The starting design is an antibody Fv that sits against a mostly helical surface of a DUF1104 domain-containing protein from Campylobacterales. None of the binders described here has been made or assayed, so every structure and binding effect is a prediction.

Target: MKIIIAFLLACTISFAKTDYSEMSTQELIAIMGYVKKSEENKFNNELRSRIPTMNEKEKKEYLKNKKKQNK

Starting design: VH: QVQLVQSGAEVKKPGASVKVSCKASGYTFTDNYIHWVRQAPGQGLEWMGYIDPDSGDTSYHQNFKDRVTMTRDTSISTAYMELSRLRSDDTAVYYCARSGLKGVAKFLFDIWGQGTTVTVSS VL: DIVMSQSPSSLSASVGDRVTITCKSSQSLYNSMWDLEMLAWYQQKPGKSPKLLIYWADILHSGVPDRFSGSGSGTDFTLTISSLQPEDFATYYCQQVYSGATFGQGTKLEIK

Modelled complex:
Amino acid sequence: MKIIIAFLLACTISFAKTDYSEMSTQELIAIMGYVKKSEENKFNNELRSRIPTMNEKEKKEYLKNKKKQNK
Amino acid sequence: QVQLVQSGAEVKKPGASVKVSCKASGYTFTDNYIHWVRQAPGQGLEWMGYIDPDSGDTSYHQNFKDRVTMTRDTSISTAYMELSRLRSDDTAVYYCARSGLKGVAKFLFDIWGQGTTVTVSS
Amino acid sequence: DIVMSQSPSSLSASVGDRVTITCKSSQSLYNSMWDLEMLAWYQQKPGKSPKLLIYWADILHSGVPDRFSGSGSGTDFTLTISSLQPEDFATYYCQQVYSGATFGQGTKLEIK
């Protein structure tokens, strides 16, 4: 409960304080599926812009999280 | 600053070969494919093939595979394209281009060389 | 090879005009694994190498002015310049990035 709440608060604070262009590719991948609906287009645009420069670990995690979103 | 700098213009006779160089700087040369694209005068862009600078593996478009050889020298971060048995319709500007990282972005050309004019005339 | 067709082949327009260029592929460019439209746009000025403008159909490349926009999906794609500037005189190419690299034949934009 406390760990989950702290994680959600950190994600929420990150969204409210920083535009997505200031987040690392790893941070963007970590929040796939947790972005509020009003921010989805802006988030997805930033995430898609990072794909050409993702390393192999980032690509694998992106595809893993993408599959989760499609379920 | 990431850049690709190509060798200078070439004038060749039919039947000869040409070898164009493409020197990369500002990034890790072995991380990205190098592609070659040509453009005949007044015409569009024609993709010729790529090399993986890490392995040296190549993939050529069918129209060029019997005449093109792509190589590289990783010690000087340089890719090469050699086209043999030249004919007048090979007159074109030859570009090298870097794609995104391997995988889904391997045909997305984010950095281009300045181009090398090759003129084939008798 | 996937065939890419652009329309129009050429056009003339005035500074400040809205310009639309279309691109059609012989097969869908949608990549379901990545959820991407595998389409890019390039600008090429006379005597210069091409420059990447737009990738994934609608993502502006770094440094590209926001008067450029891309849209479309599947087989039909559009490049729009919302308010044409003198420096936009160029030839524009679409490119499929799905398998191999096939370019459209180009659209030459002349500014009156």

Numbering is sequential along each chain; H: and L: mark the heavy and light chains, and unprefixed residues belong to the target.

The light chain supplies most of the interface. L:Trp34 lies against Ile51, Lys59, Tyr62 and Leu63, while L:Leu36, L:Tyr55, L:Trp56 and L:Ile59 cover the stretch from Asn45 to Pro52. L:Asp35 and L:Asp58 form salt bridges with Lys66 and Arg48, respectively, and CDR-H3 meets the loop at Pro52. Each mutant is built on the best design so far, called the template, and compared with it.

We begin in CDR-H3 with H:Leu101→Trp and H:Leu108→Ile. H:Leu101 rests on Thr53 and Met54 and shares a backbone hydrogen bond with Pro52, which H:Leu108 also contacts. The pair is predicted to weaken binding greatly. No reliable bound structure emerges, so crowding by the large indole is only a guess.

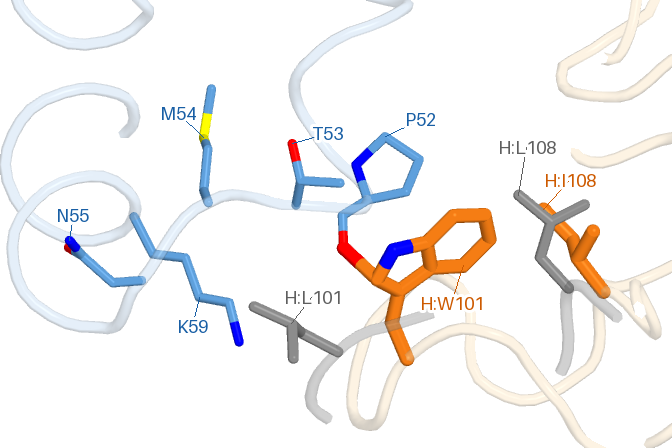
H:Leu101→Trp and H:Leu108→Ile near Pro52, Thr53 and Met54, with old side chains gray, new ones orange and target residues blue. Each close-up shows one of several predicted models, with close polar atoms joined by dashes; the text counts only contacts that most of the models share.

H:Leu101→Gly changes the same leucine on Thr53 and Met54, alongside L:Ser32→Glu at a CDR-L1 position with no stable contact. Predicted affinity increases greatly, and this becomes the template. The glycine only grazes Pro52, and the glutamate Asn70. H:Lys102 loses its backbone hydrogen bond to Lys59 and H:Leu108 eases off Pro52, but the backbone of L:Trp56 gains a hydrogen bond to Arg48. A smaller, more flexible CDR-H3 may let the light chain settle better, though the two mutations cannot be separated.

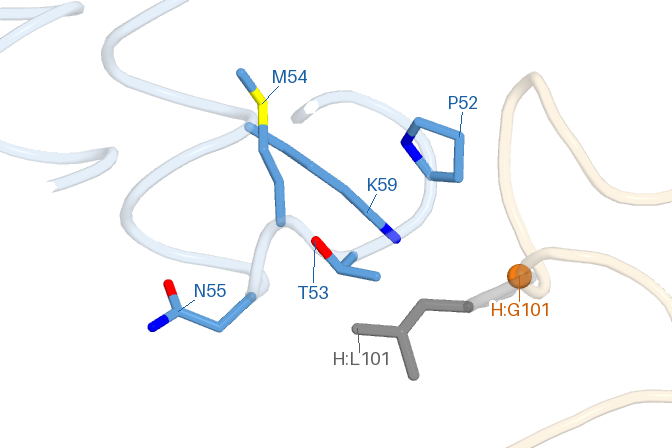
H:Leu101→Gly beside Pro52, Thr53 and Met54.

Next, H:Gly103→Glu and H:Leu108→Ile replace residues that just brush Lys59 and Pro52, respectively. This mutant is predicted to bind far worse and cannot be placed with confidence. Both mutants carrying H:Ile108 have fared badly, which casts suspicion on its branching close to the backbone without isolating it.

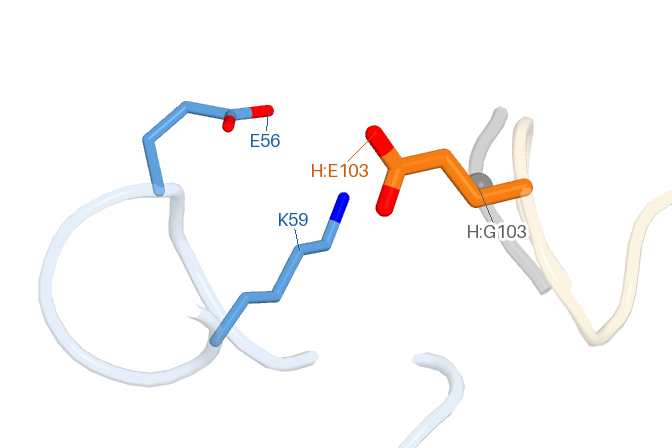
H:Gly103→Glu with Glu56 and Lys59.

In CDR-L1, L:Glu32→Lys and L:Met33→Glu alter a residue that skims Asn70 and one that leans on Leu63. The mutant is predicted to bind more tightly, and both mutations are carried forward. The lysine still skims Asn70 and the glutamate still lies on Leu63, so contacts do not explain the gain. An acid at L:33 might suit this lysine-rich helix through longer-range attraction.

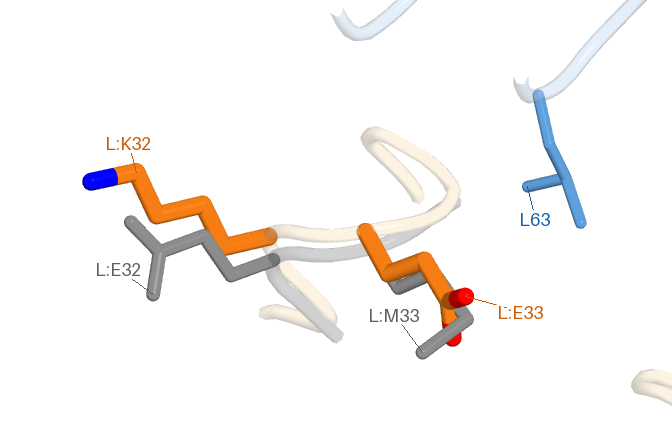
L:Glu32→Lys and L:Met33→Glu, shown with Leu63.

H:Ala105→Leu enlarges a side chain sitting on Pro52, while L:Tyr55→Gly removes a framework ring lying on Ser49. Predicted affinity decreases sharply, and the template stays. The bound arrangement is uncertain, but the pair could plausibly crowd one spot and hollow out another.

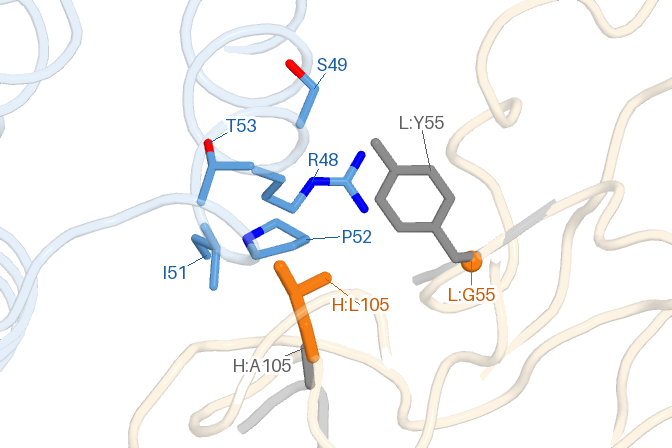
H:Ala105→Leu and L:Tyr55→Gly overlaid on the template's pose, near Ser49, Ile51 and Pro52.

With L:Glu33→Trp and L:Tyr55→Asn, the residues changed are those on Leu63 and Ser49. The mutant is predicted to bind much more weakly, again without a dependable structure. Asparagine is probably too short to replace the ring, although the bulk and lost charge at L:33 could matter too.

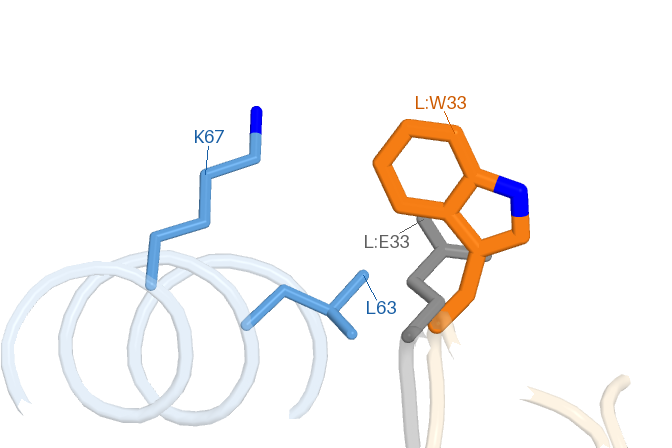
L:Glu33→Trp beside Leu63 and Lys67.

H:Ala105→Met and L:Tyr55→Leu put flexible hydrophobic side chains at the contacts with Pro52 and Ser49. Together they are predicted to weaken binding severely. The methionine reaches Ile51 as well as Pro52, and the leucine meets Pro52 instead of Ser49. Meanwhile L:Trp56 loses its packing against Pro52 and the hydrogen bond from its backbone to Arg48. The new side chains seem to make their contacts at the tryptophan's expense.

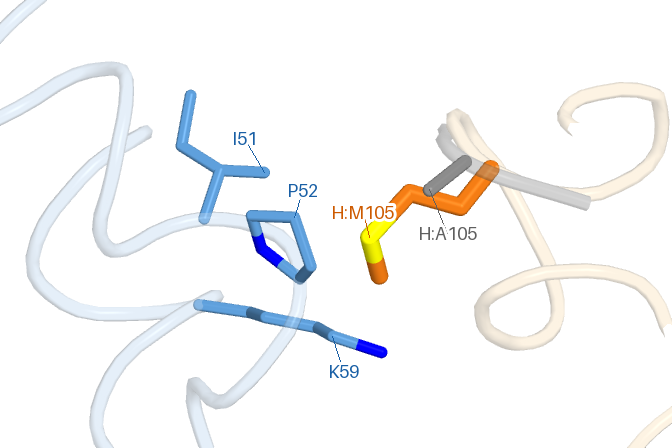
H:Ala105→Met with Ile51, Pro52 and Lys59.

At the periphery, H:Asn32→His changes a CDR-H1 residue with no lasting contact, and L:Lys32→Glu reverses a charge that hardly reaches Asn70. Predicted affinity is essentially unchanged, so the template is retained. Neither new residue engages the target steadily. Charge at L:32 appears to matter little, hinting that the earlier CDR-L1 gain owes more to L:Glu33.

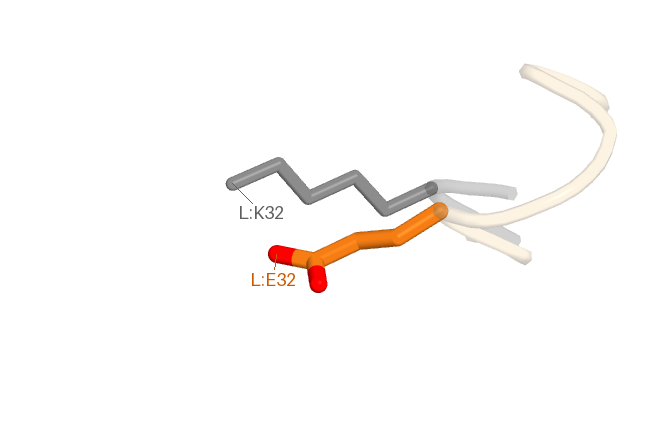
L:Lys32→Glu, with no target residue near enough to show.

L:Glu33→Leu and L:Tyr55→Met return to the side chains on Leu63 and Ser49. This mutant is predicted to bind worse. Both contacts survive, the methionine adds Pro52, and CDR-H3 recovers its backbone hydrogen bonds to Pro52 and Lys59 and the packing of H:Leu108. However, the backbone of L:Trp56 again lets go of Arg48. That bond, the ring or the acid may be worth more than all the added contacts.

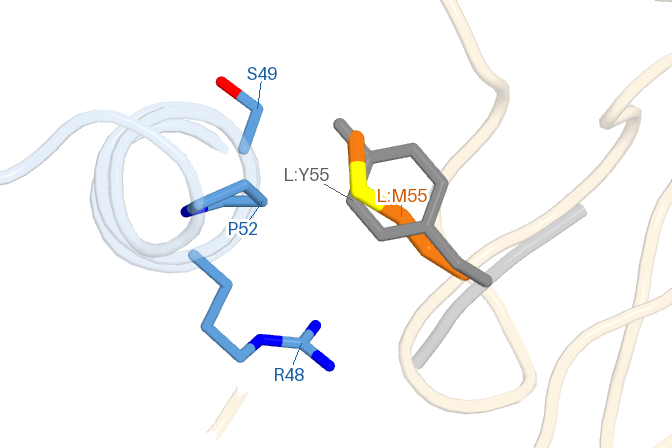
L:Tyr55→Met near Arg48, Ser49 and Pro52.

Back in CDR-H3, H:Gly103→Tyr and H:Ala105→Val replace the glycine at the edge of Lys59 and the alanine on Pro52. Predicted affinity decreases. The tyrosine scarcely reaches Glu56, the valine presses on Ile51 and Pro52, and Pro52 exchanges its contact with L:Trp56 for one with L:Tyr55. This echoes the methionine mutant and suggests that bulk at H:105 disturbs the tryptophan.

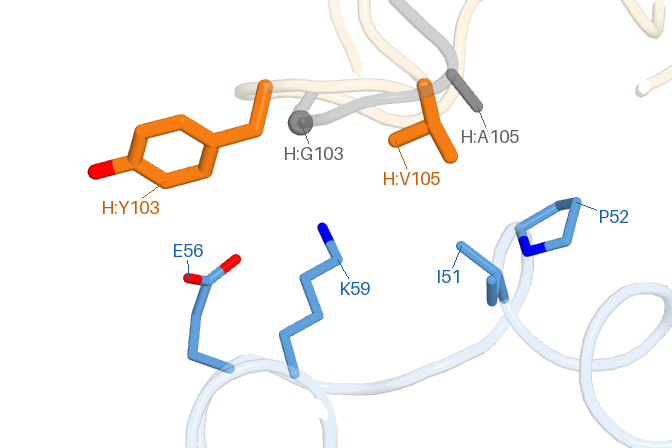
H:Gly103→Tyr and H:Ala105→Val among Ile51, Pro52, Glu56 and Lys59.

H:Gly103→Lys and L:Tyr55→Arg introduce positive charges where the old residues brush Lys59 and cover Ser49. The mutant is predicted to bind far more weakly. There is no trustworthy complex to inspect, but repulsion from Lys59 and Arg48 is a reasonable suspicion, as is loss of the ring.

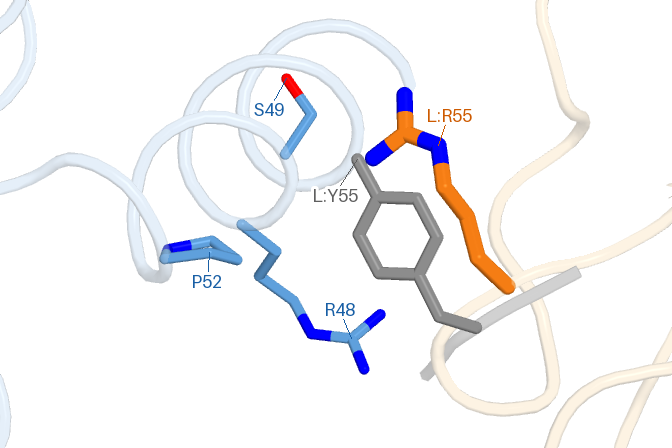
L:Tyr55→Arg near Arg48, Ser49 and Pro52.

The adjacent mutations H:Gly103→Tyr and H:Val104→Phe replace residues in glancing contact with Lys59 and Ile51. Predicted affinity decreases steeply, and the binding mode is unresolved. Two neighbouring rings may be more than this loop can accommodate.

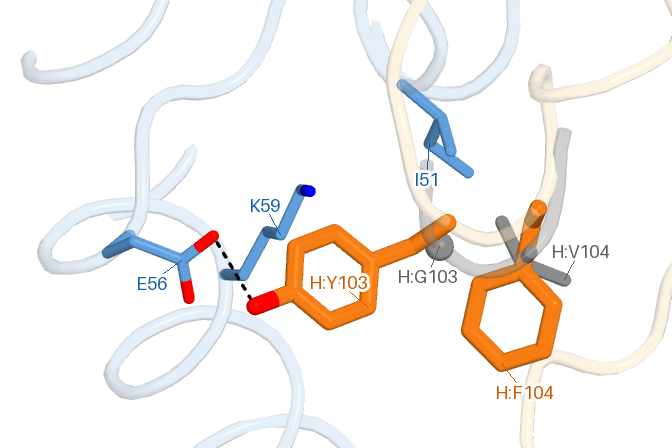
H:Gly103→Tyr and H:Val104→Phe with Ile51, Glu56 and Lys59.

H:Gly100→Tyr and H:Gly103→Asp give side chains to two glycines that lightly touch Pro52 and Lys59. The pair is predicted to strengthen binding and joins the template. The new tyrosine lies against Pro52, as L:Tyr55 now does too. The aspartate packs against Lys59 and forms a salt bridge with it, despite the like charge of Glu56 nearby. Aromatic rings pair well with proline, so either mutation could contribute. The earlier glutamate at H:103 may have been too long, or undone by its partner mutation.

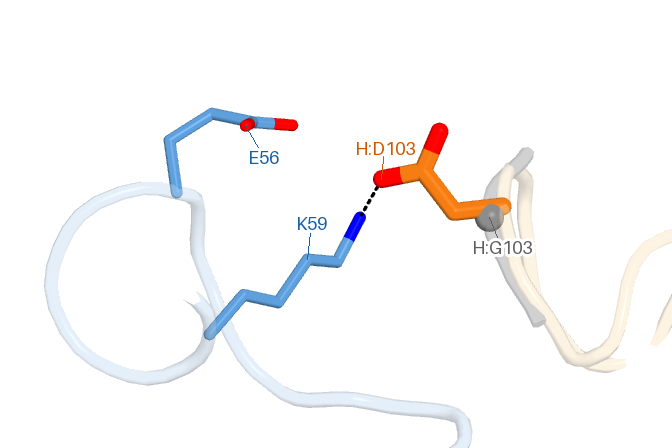
H:Gly103→Asp with Glu56 and Lys59.

On this template, H:Gly101→Val changes a residue grazing Pro52, and L:Tyr55→Phe changes one that covers Ser49 and Pro52 and hydrogen-bonds to the Ser49 backbone. The mutant is predicted to bind more weakly. The valine rests on Pro52, while the phenylalanine keeps the ring contacts but cannot make the hydrogen bond. The cost could come from the missing hydroxyl, renewed bulk at H:101, or both.

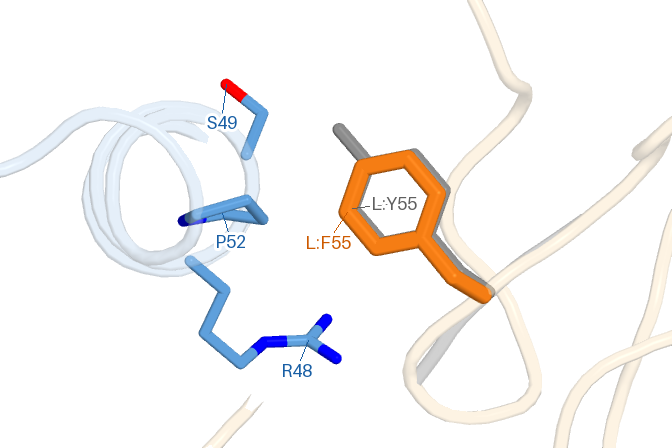
L:Tyr55→Phe near Arg48, Ser49 and Pro52.

H:Tyr100→Phe takes the hydroxyl off the heavy-chain ring on Pro52, and L:Ser99→Asp changes a CDR-L3 residue with no regular contact. Predicted binding stays about the same, and the template stands. The phenylalanine still lies on Pro52 and the aspartate finds no steady partner, suggesting that the ring is what counts at H:100.

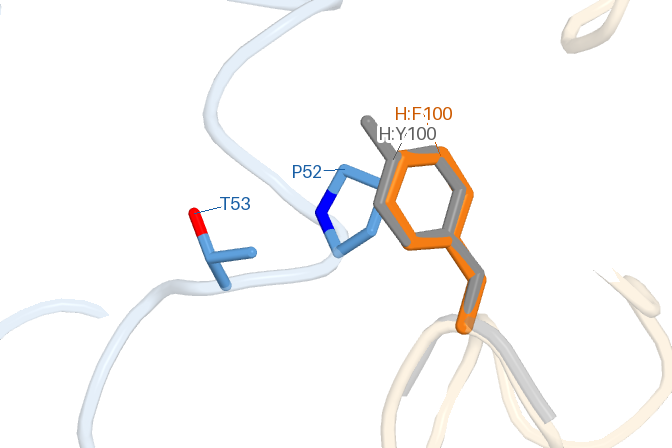
H:Tyr100→Phe beside Pro52 and Thr53.

The best design of the series carries H:Gly100→Tyr, H:Leu101→Gly, H:Gly103→Asp, L:Ser32→Lys and L:Met33→Glu. It is predicted to bind far better than the starting design, with a confidently modelled interface.

Final design: VH: QVQLVQSGAEVKKPGASVKVSCKASGYTFTDNYIHWVRQAPGQGLEWMGYIDPDSGDTSYHQNFKDRVTMTRDTSISTAYMELSRLRSDDTAVYYCARSYGKDVAKFLFDIWGQGTTVTVSS VL: DIVMSQSPSSLSASVGDRVTITCKSSQSLYNKEWDLEMLAWYQQKPGKSPKLLIYWADILHSGVPDRFSGSGSGTDFTLTISSLQPEDFATYYCQQVYSGATFGQGTKLEIK

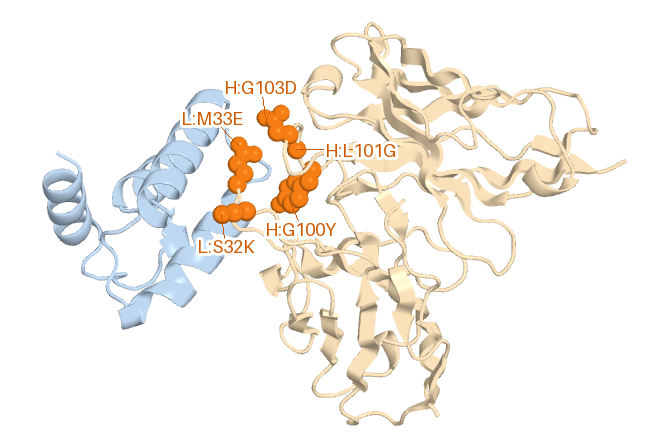
The whole final complex, with the target pale blue, the binder pale orange and side chains that differ from the start as orange spheres.

For this target, the predictions favor an aromatic and aliphatic core around Ile51 and Pro52, flanked by acids that meet Arg48, Lys59 and Lys66. L:Trp34, L:Asp35, L:Leu36, L:Trp56, L:Asp58 and L:Ile59 carry much of that interface, though their importance is inferred from contacts because none was mutated. They are best accompanied by tyrosine at L:55 against Ser49, an aromatic ring at H:100 against Pro52, aspartate at H:103 facing Lys59, and probably glutamate at L:33. Glycine at H:101 and alanine at H:105 appear to leave the room the light chain needs, while L:32 tolerates either charge.

The predictions argue against replacing L:Tyr55, enlarging H:101 or H:105, putting an aromatic or basic residue at H:103 or isoleucine at H:108, and gaining contacts at the expense of L:Trp56. Because every mutant carries two mutations, these preferences rest on patterns across the series rather than on single substitutions.